# A nanobody against a PaaI family thioesterase

The nanobody covered a patch of a Burkholderiales PaaI family thioesterase where helices, strands and loops meet, mixing hydrophobic side chains with exposed backbone and charged residues. Nothing was tested at the bench: all structures and effects on binding were computed.

Target sequence: MSDERLAQYQRIFRAAPFVADLGAELTEVGAGLCHSRLRIEPRHLQHSGVVHAGVITTLADHSAGGAAQTLVPEGHMTVTAELKLSLLRGAKGQVLRCEARVIKPGRQLMFTEADVFCDADGASQLVARLSATMAVVKI

Starting nanobody: QVQLQESGGGLVQAGGSLRLSCAASGNSISNEAMGWYRQAPGKEREFVAAISYKDLTDYADSVKGRFTISRDNAKNTVYLQMNSLKPEDTAVYYCASLGYDYWGQGTQVTVSS

Predicted complex (target, then binder):
Amino acid sequence: MSDERLAQYQRIFRAAPFVADLGAELTEVGAGLCHSRLRIEPRHLQHSGVVHAGVITTLADHSAGGAAQTLVPEGHMTVTAELKLSLLRGAKGQVLRCEARVIKPGRQLMFTEADVFCDADGASQLVARLSATMAVVKI
Amino acid sequence: QVQLQESGGGLVQAGGSLRLSCAASGNSISNEAMGWYRQAPGKEREFVAAISYKDLTDYADSVKGRFTISRDNAKNTVYLQMNSLKPEDTAVYYCASLGYDYWGQGTQVTVSS
Repeated sequence: MSDERLAQYQRIFRAAPFVADLGAELTEVGAGLCHSRLRIEPRHLQHSGVVHAGVITTLADHSAGGAAQTLVPEGHMTVTAELKLSLLRGAKGQVLRCEARVIKPGRQLMFTEADVFCDADGASQLVARLSATMAVVKI
Repeated sequence: QVQLQESGGGLVQAGGSLRLSCAASGNSISNEAMGWYRQAPGKEREFVAAISYKDLTDYADSVKGRFTISRDNAKNTVYLQMNSLKPEDTAVYYCASLGYDYWGQGTQVTVSS
């Protein structure tokens, strides 16, 4: 993918004000695929010093929706109907990365999964896993 | 609804190339995602390549760099250019609509040593 095309999808990814305010960035997009990252800052932390579950949820949900959005027909969008996030480890480090993919595409529903990794001091650990159902709606 | 018909399969020597076509009829596919899948004897059907209506693509790792999916909306057709073919690429290749779960009848590709 050219840098120009990635920048176009980056603007779409960050068009949601909450996502932009959080600092999430698109890193890769493909047919049924959306990868992203977020640089961890103090405002993302809960009292214990690990990343708040809400931050991880937003990154994973938005990335899964982005993956589904690549497969919808023209004039349609996706909205999250249901999500489940399993928090596997406390996230403490420098960067969150999310890898989201459509598992099953469909005309009315798309089933997605996303893995969230935390990068710390050159090591990467899986910290969360999301599954989500996206509803396909006409604009 | 949409009917899909694959063509362009055949017998080819290892290292050779083939171009598969998937002609759609009944409705336009220009605003829909499309994909190629394959099934070798005794194996499960596996993903090969996908293209969104905005021409975003994705490929299975085993074919990345060798295969190219494309579309020609004027001809209501999706293509799979297969280069540097290997015997392990031998399979029936299916075209499918990712948004509608419609499948073609398949076309045989056989790559001989």

Numbering runs sequentially along each chain and follows no antibody scheme. Initially, CDR2 lay against the target's Arg5, Tyr9, Val29 to Ala31 and Thr70, and reached its Pro73 and Glu74. CDR1 met the target's Leu71 and Glu74, and CDR3 its loop from Pro105 to Arg107. Each nanobody mutant was made from, and compared with, the best design so far, called the reference.

## CDR3 and the Pro105 loop

Leu98Ile was predicted to be advantageous. Leucine at this CDR3 position had rested on the target's Pro105; isoleucine kept that contact and also reached the target's Leu71. Branching closer to the backbone probably suited the space between these two nonpolar residues. This mutant became the reference.

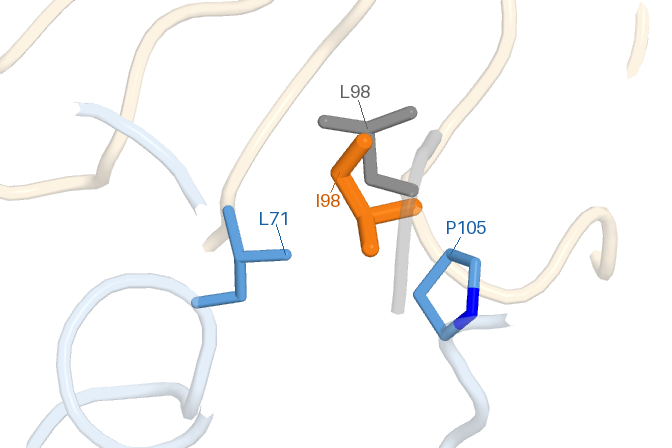
Leu98Ile beside the target's Leu71 and Pro105, with the old side chain in gray, the new one in orange and target residues in blue. Throughout, dashed lines are the polar contacts of just the one model drawn; the text counts only contacts that most of the models share.

With Ala33Met/Gly99Pro/Tyr102Lys, predicted binding was sharply reduced. Binder Ala33 had sat against the target's Leu71, while Gly99 and Tyr102 had only grazed the target's Pro105 loop. The mutant could not be placed reliably, so no new contacts could be read. Methionine may have been too bulky, or proline may have distorted CDR3. None of the edits was kept.

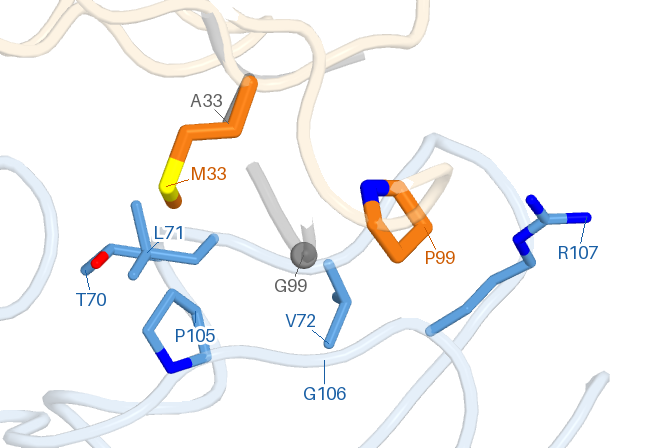
Gly99Pro and Ala33Met, overlaid on the earlier design's pose, with target residues Thr70 to Val72 and Pro105 to Arg107.

## The polar positions of CDR2

Lys54Thr/Asp58Asn/Gly99Asn improved predicted binding. Thr54 preserved a backbone hydrogen bond to the target's Arg5 and added a bond to its Tyr9. Asn58 lay against the target's Ala31, as aspartate had, but also bonded to its backbone; an amide can donate a hydrogen bond where a carboxylate cannot. Asn99, like glycine, only skimmed the target. The new bonds offered a plausible explanation, though no edit was isolated, and all three were carried forward.

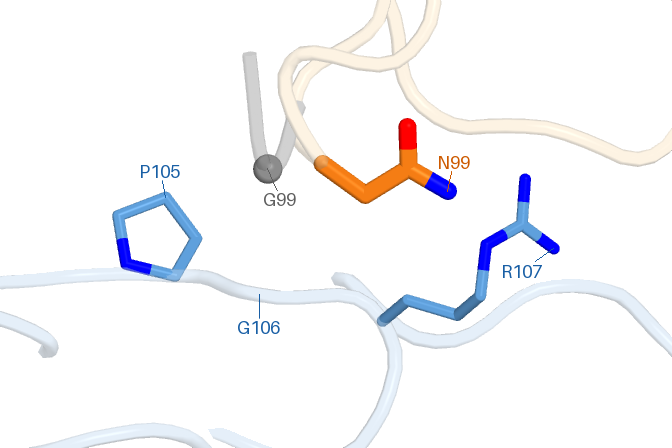
Gly99Asn beside the target's Pro105, Gly106 and Arg107.

Asn58His was predicted to be strongly damaging. Histidine still leaned on the target's Ala31, but the hydrogen bond to its backbone was gone. This single edit suggested that the reach and geometry of the amide mattered more than contact alone. Asn58 stayed.

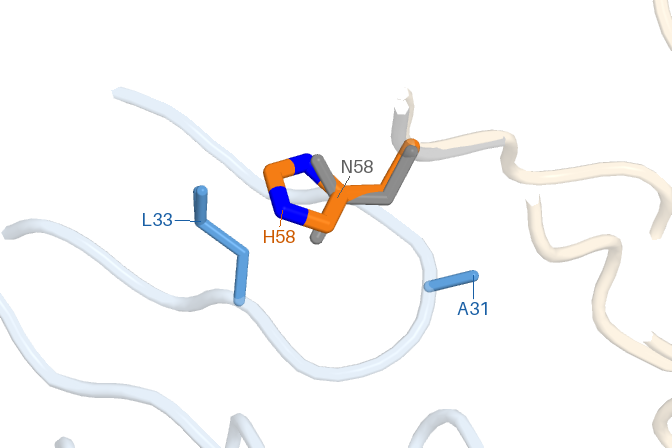
Asn58His next to the target's Ala31 and Leu33.

For Asn31Asp/Tyr53Phe/Thr54Leu, predicted binding was reduced. Binder residue 31 kept its main-chain bond with the target's Glu74, and Phe53 covered the target's Pro73 and Glu74 as tyrosine had. Leu54 retained the backbone bond to the target's Arg5 but, lacking a hydroxyl, lost the bond to Tyr9. That loss was a likely cause, although placing aspartate near Glu74 could also have contributed. The reference stood.

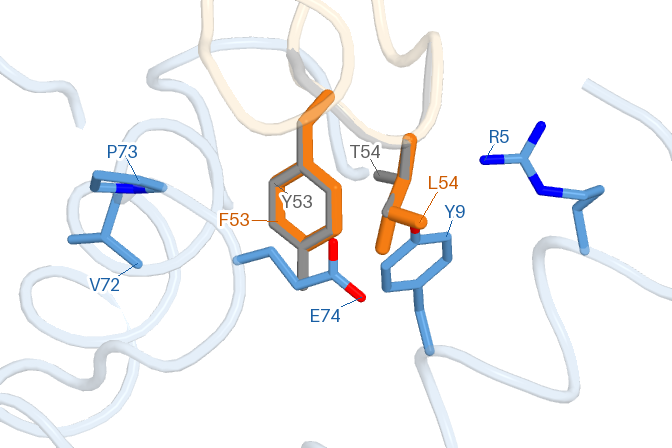
Tyr53Phe and Thr54Leu with the target's Arg5, Tyr9 and Val72 to Glu74.

## CDR3 between the Pro73 and Arg107 loops

Asn31His/Asn58Met/Asn99Trp was predicted to be damaging. Trp99 spread across the target's Val72, Pro73, His76, Gly106, Arg107, Met110 and Val136 and bonded to the Gly106 backbone. Binder His31 added a hydrogen bond to the target's Glu74, and binder Tyr100 reached its Pro73. Met58 touched the target's Ala31 and Leu33 but gave up the backbone bond. Perhaps that loss outweighed the gains, or the large indole fitted with strain. The mutant was dropped.

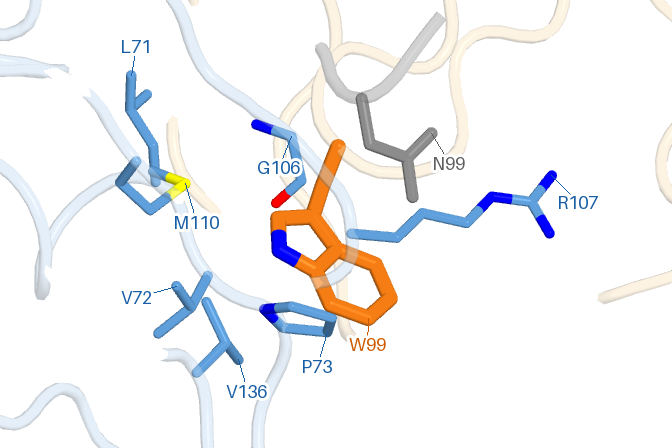
Asn99Trp among the target's Leu71 to Pro73, Gly106, Arg107, Met110 and Val136.

Ile98Arg/Tyr100Gln/Asp101Glu reduced predicted binding. Binder positions 100 and 101 had lacked stable partners; now Gln100 bonded to the target's Lys104 and touched its Pro105, while Glu101 formed a salt bridge with its Arg107. Arg98 exchanged the target's Leu71 and Pro105 for Pro73 and a bond to the Gly106 backbone, and binder Asn31 lost its bond with the target's Glu74. Exposed polar pairs compete with water and may not have repaid these losses. The reference was retained.

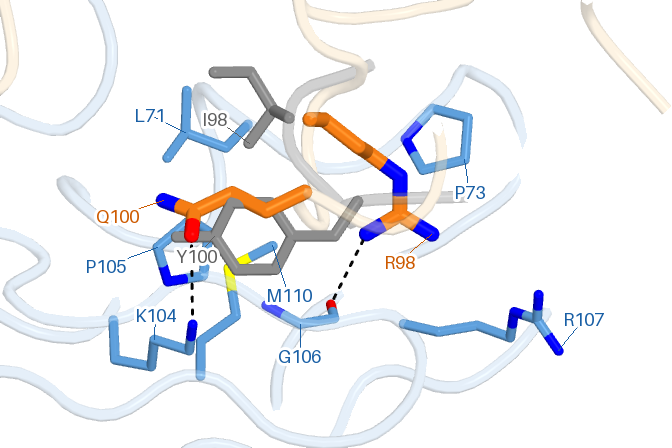
Ile98Arg and Tyr100Gln with the target's Leu71, Pro73, Lys104 to Arg107 and Met110.

## Position 56 and the edge of CDR3

Ser52Thr/Leu56Val/Ile98Gly was predicted to be severely damaging. Binder Leu56 had nestled among the target's Tyr9, Val29, Gly30 and Thr70, Ile98 had bridged its Leu71 and Pro105, and Ser52 had brushed its Ala31 and Thr70. No dependable complex emerged for the mutant, which was discarded. Trimming two hydrophobic side chains at once probably removed too much buried surface.

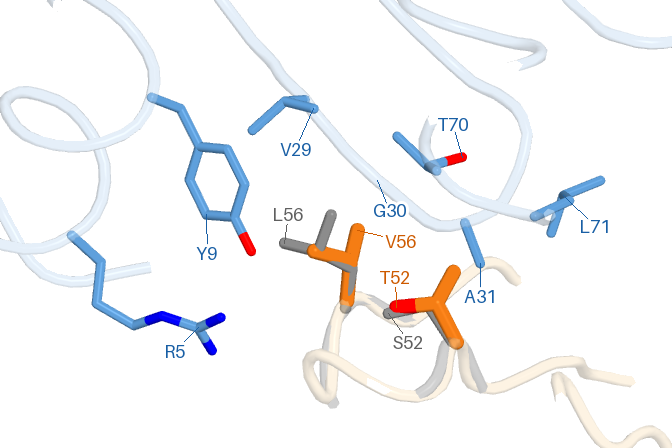
Leu56Val and Ser52Thr, overlaid on the earlier design's pose, near the target's Tyr9, Val29 to Ala31, Thr70 and Leu71.

Asp101Asn was predicted to be tolerated, with essentially no change. Neither side chain held a lasting contact with the target, so the charge seemed dispensable. Binder Ile98 slipped off the target's Leu71 at no evident cost, a caution against making too much of that contact. The edit was not adopted.

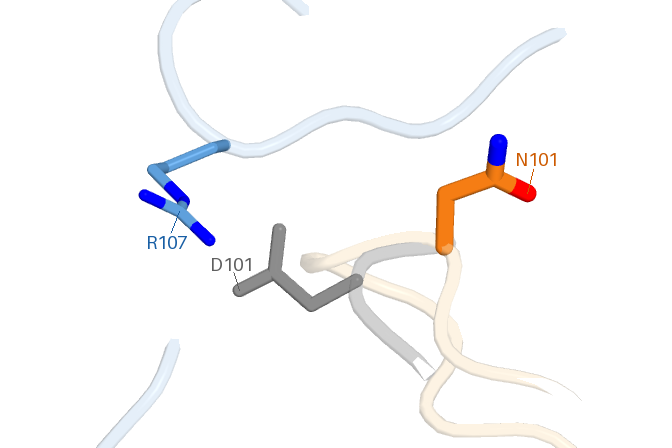
Asp101Asn near the target's Arg107.

With Ser52Asn/Leu56Gly/Tyr100Arg, predicted binding fell steeply. The nanobody had no convincing placement, leaving the cause uncertain. Glycine removed the side chain that had lain between the target's Tyr9 and Thr70, and arginine brought positive charge toward an already basic target loop. The reference did not change.

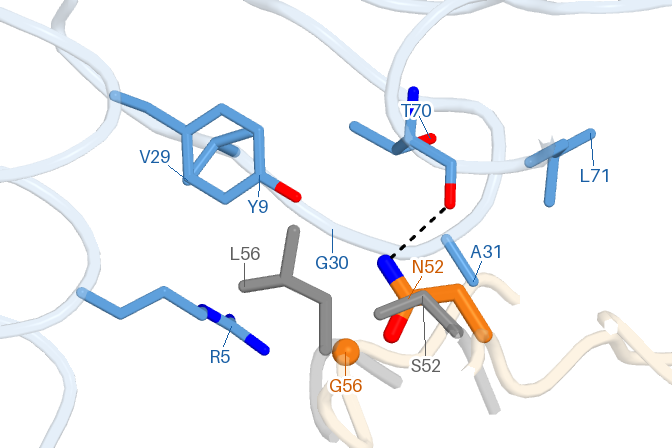
Leu56Gly and Ser52Asn with the target's Arg5, Tyr9, Val29 to Ala31, Thr70 and Leu71.

Leu56Gln greatly reduced predicted binding. Again the complex could not be modelled with confidence, this time after one substitution. Glutamine is close to leucine in size but polar, which suggested that the patch around the target's Tyr9 and Val29 needed a hydrophobic partner. The edit was rejected.

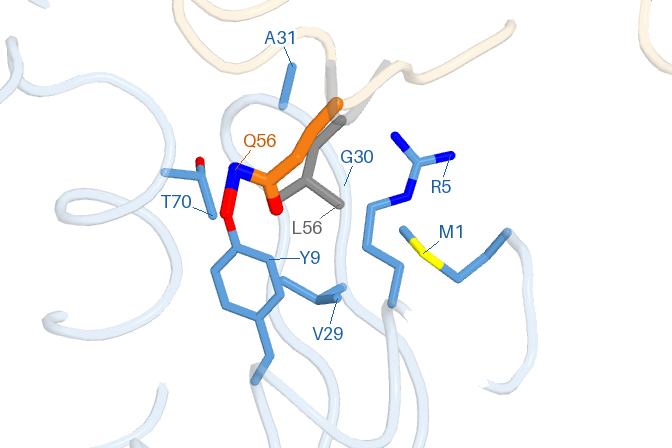
Leu56Gln among the target's Met1, Arg5, Tyr9, Val29 to Ala31 and Thr70.

Leu56Phe was predicted to be damaging, though less so than glutamine. The ring kept all of leucine's partners and added the target's Met1 and Arg5, but binder Thr54 lost its hydrogen bond to the target's Tyr9. Hydrophobicity apparently preserved the pose while the extra bulk disturbed a neighbour. Leu56 remained.

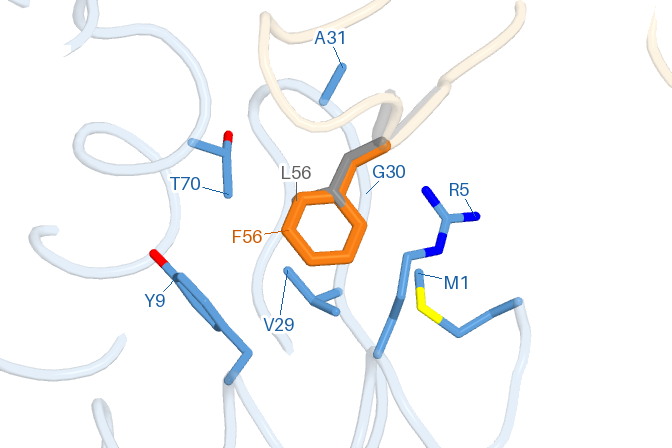
Leu56Phe among the target's Met1, Arg5, Tyr9, Val29 to Ala31 and Thr70.

## CDR1 and the middle of CDR3

Asn31Phe/Tyr100Leu/Asp101Trp caused a large reduction in predicted binding. Phe31 maintained the main-chain bond with the target's Glu74. At two previously unengaged positions, Leu100 grazed the target's Lys104 and Trp101 lay against its Arg107. These contacts did not account for the result, and the edits were left behind.

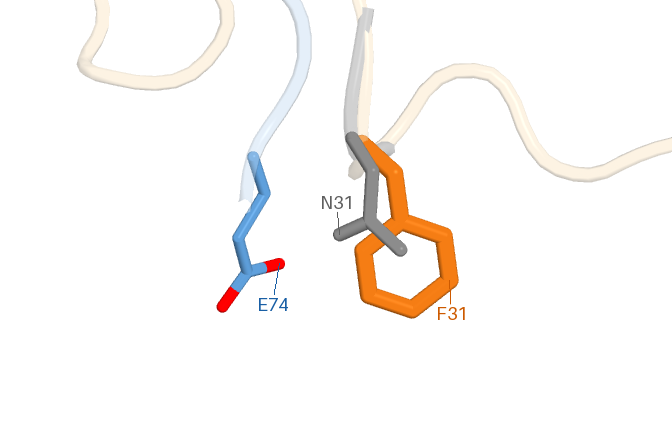
Asn31Phe beside the target's Glu74.

Asn31Lys/Asn99Phe/Asp101Asn was predicted to be advantageous. Where Asn99 had made only glancing contact, Phe99 settled against the target's Val72, Pro73, Gly106, Arg107, Met110 and Val136. Binder Asn58 and Tyr100 gained contacts with the target's Leu33 and Pro73, respectively. Lys31 kept the main-chain bond with the target's Glu74, and Asn101, neutral alone earlier, remained free.

Covering this largely hydrophobic surface probably helped, and unlike the Trp99 mutant this one retained Asn58. Lysine's charge near Glu74 may also have contributed, so the phenyl ring could not take sole credit. All three edits entered the reference.

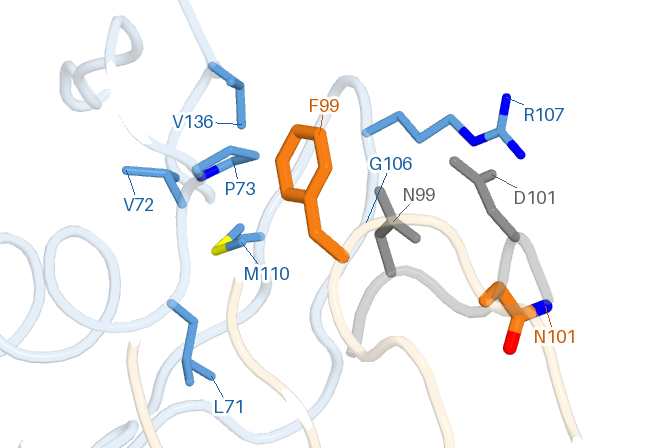
Asn99Phe and Asp101Asn with the target's Leu71 to Pro73, Gly106, Arg107, Met110 and Val136.

## The tip of CDR2

For Glu32Arg/Tyr53His/Asp55Phe, predicted binding was greatly reduced. His53 held on to the target's Glu74 but lost tyrosine's contact with Pro73. Arg32 gave up a faint contact with that same proline, and binder Lys31 lost its bond to Glu74. Phe55, like aspartate, scarcely reached the target's Arg5. A loosened hold on the Pro73 loop was the likeliest reading, and the reference stayed.

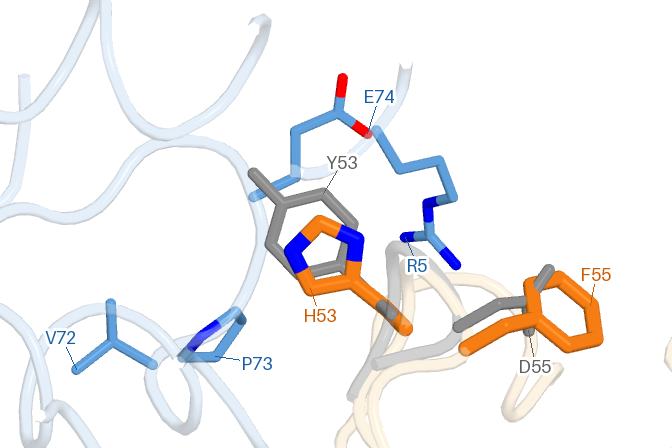
Tyr53His and Asp55Phe with the target's Arg5 and Val72 to Glu74.

Ile51Val/Ser52His/Thr54Gly was predicted to be highly damaging. Binder position 51 remained marginal, while His52 pressed against the target's Thr70 and Leu71 and bonded to its Val72 backbone. Binder Asp55 gained a salt bridge with the target's Arg5. However, Gly54 lost the bonds to the target's Arg5 and Tyr9, and binder Tyr53 left its contact with the target's Pro73. A bulky histidine and a flexible glycine may together have shifted CDR2. The edits were not kept.

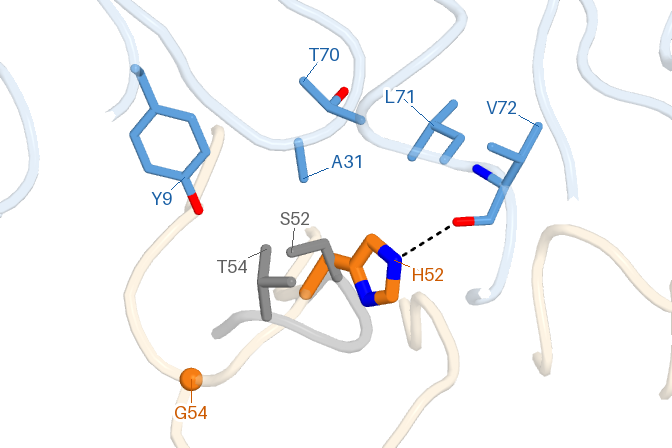
Ser52His and Thr54Gly with the target's Tyr9, Ala31 and Thr70 to Val72.

## The whole interface

The best design carried Asn31Lys/Lys54Thr/Asp58Asn/Leu98Ile/Gly99Phe/Asp101Asn relative to the start. Its predicted binding was much improved, and its interface was modelled with confidence.

Final nanobody: QVQLQESGGGLVQAGGSLRLSCAASGNSISKEAMGWYRQAPGKEREFVAAISYTDLTNYADSVKGRFTISRDNAKNTVYLQMNSLKPEDTAVYYCASIFYNYWGQGTQVTVSS

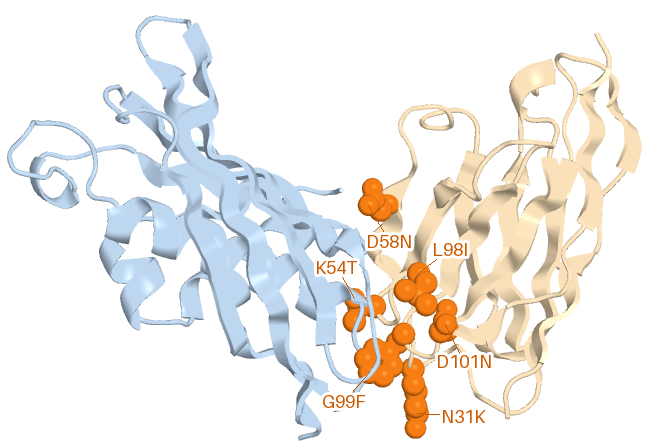
The final complex, with the target in pale blue, the binder in pale orange and side chains that differ from the start as orange spheres.

The predictions favored hydrophobic side chains of matched size: leucine at binder position 56 against the target's Tyr9, Val29, Gly30 and Thr70, isoleucine at 98 on its Pro105, and probably phenylalanine at 99 over its Val72, Met110 and Val136. They also favored short polar side chains, with Asn58 bonding to the target's Ala31 backbone and Thr54 to its Tyr9. Binder Tyr53 and the main chain of residue 31 held the target's Pro73 and Glu74, while binder Tyr100 and Tyr102 engaged its Arg107.

The clearest things to avoid, each shown by a single edit, were a polar or oversized residue at binder position 56 and histidine in place of Asn58. Combined edits also argued against removing the Thr54 hydroxyl or loosening contact with the target's Pro73 loop. Mutants that gave up these interactions had reduced predicted binding even when they gained salt bridges or broader contact elsewhere.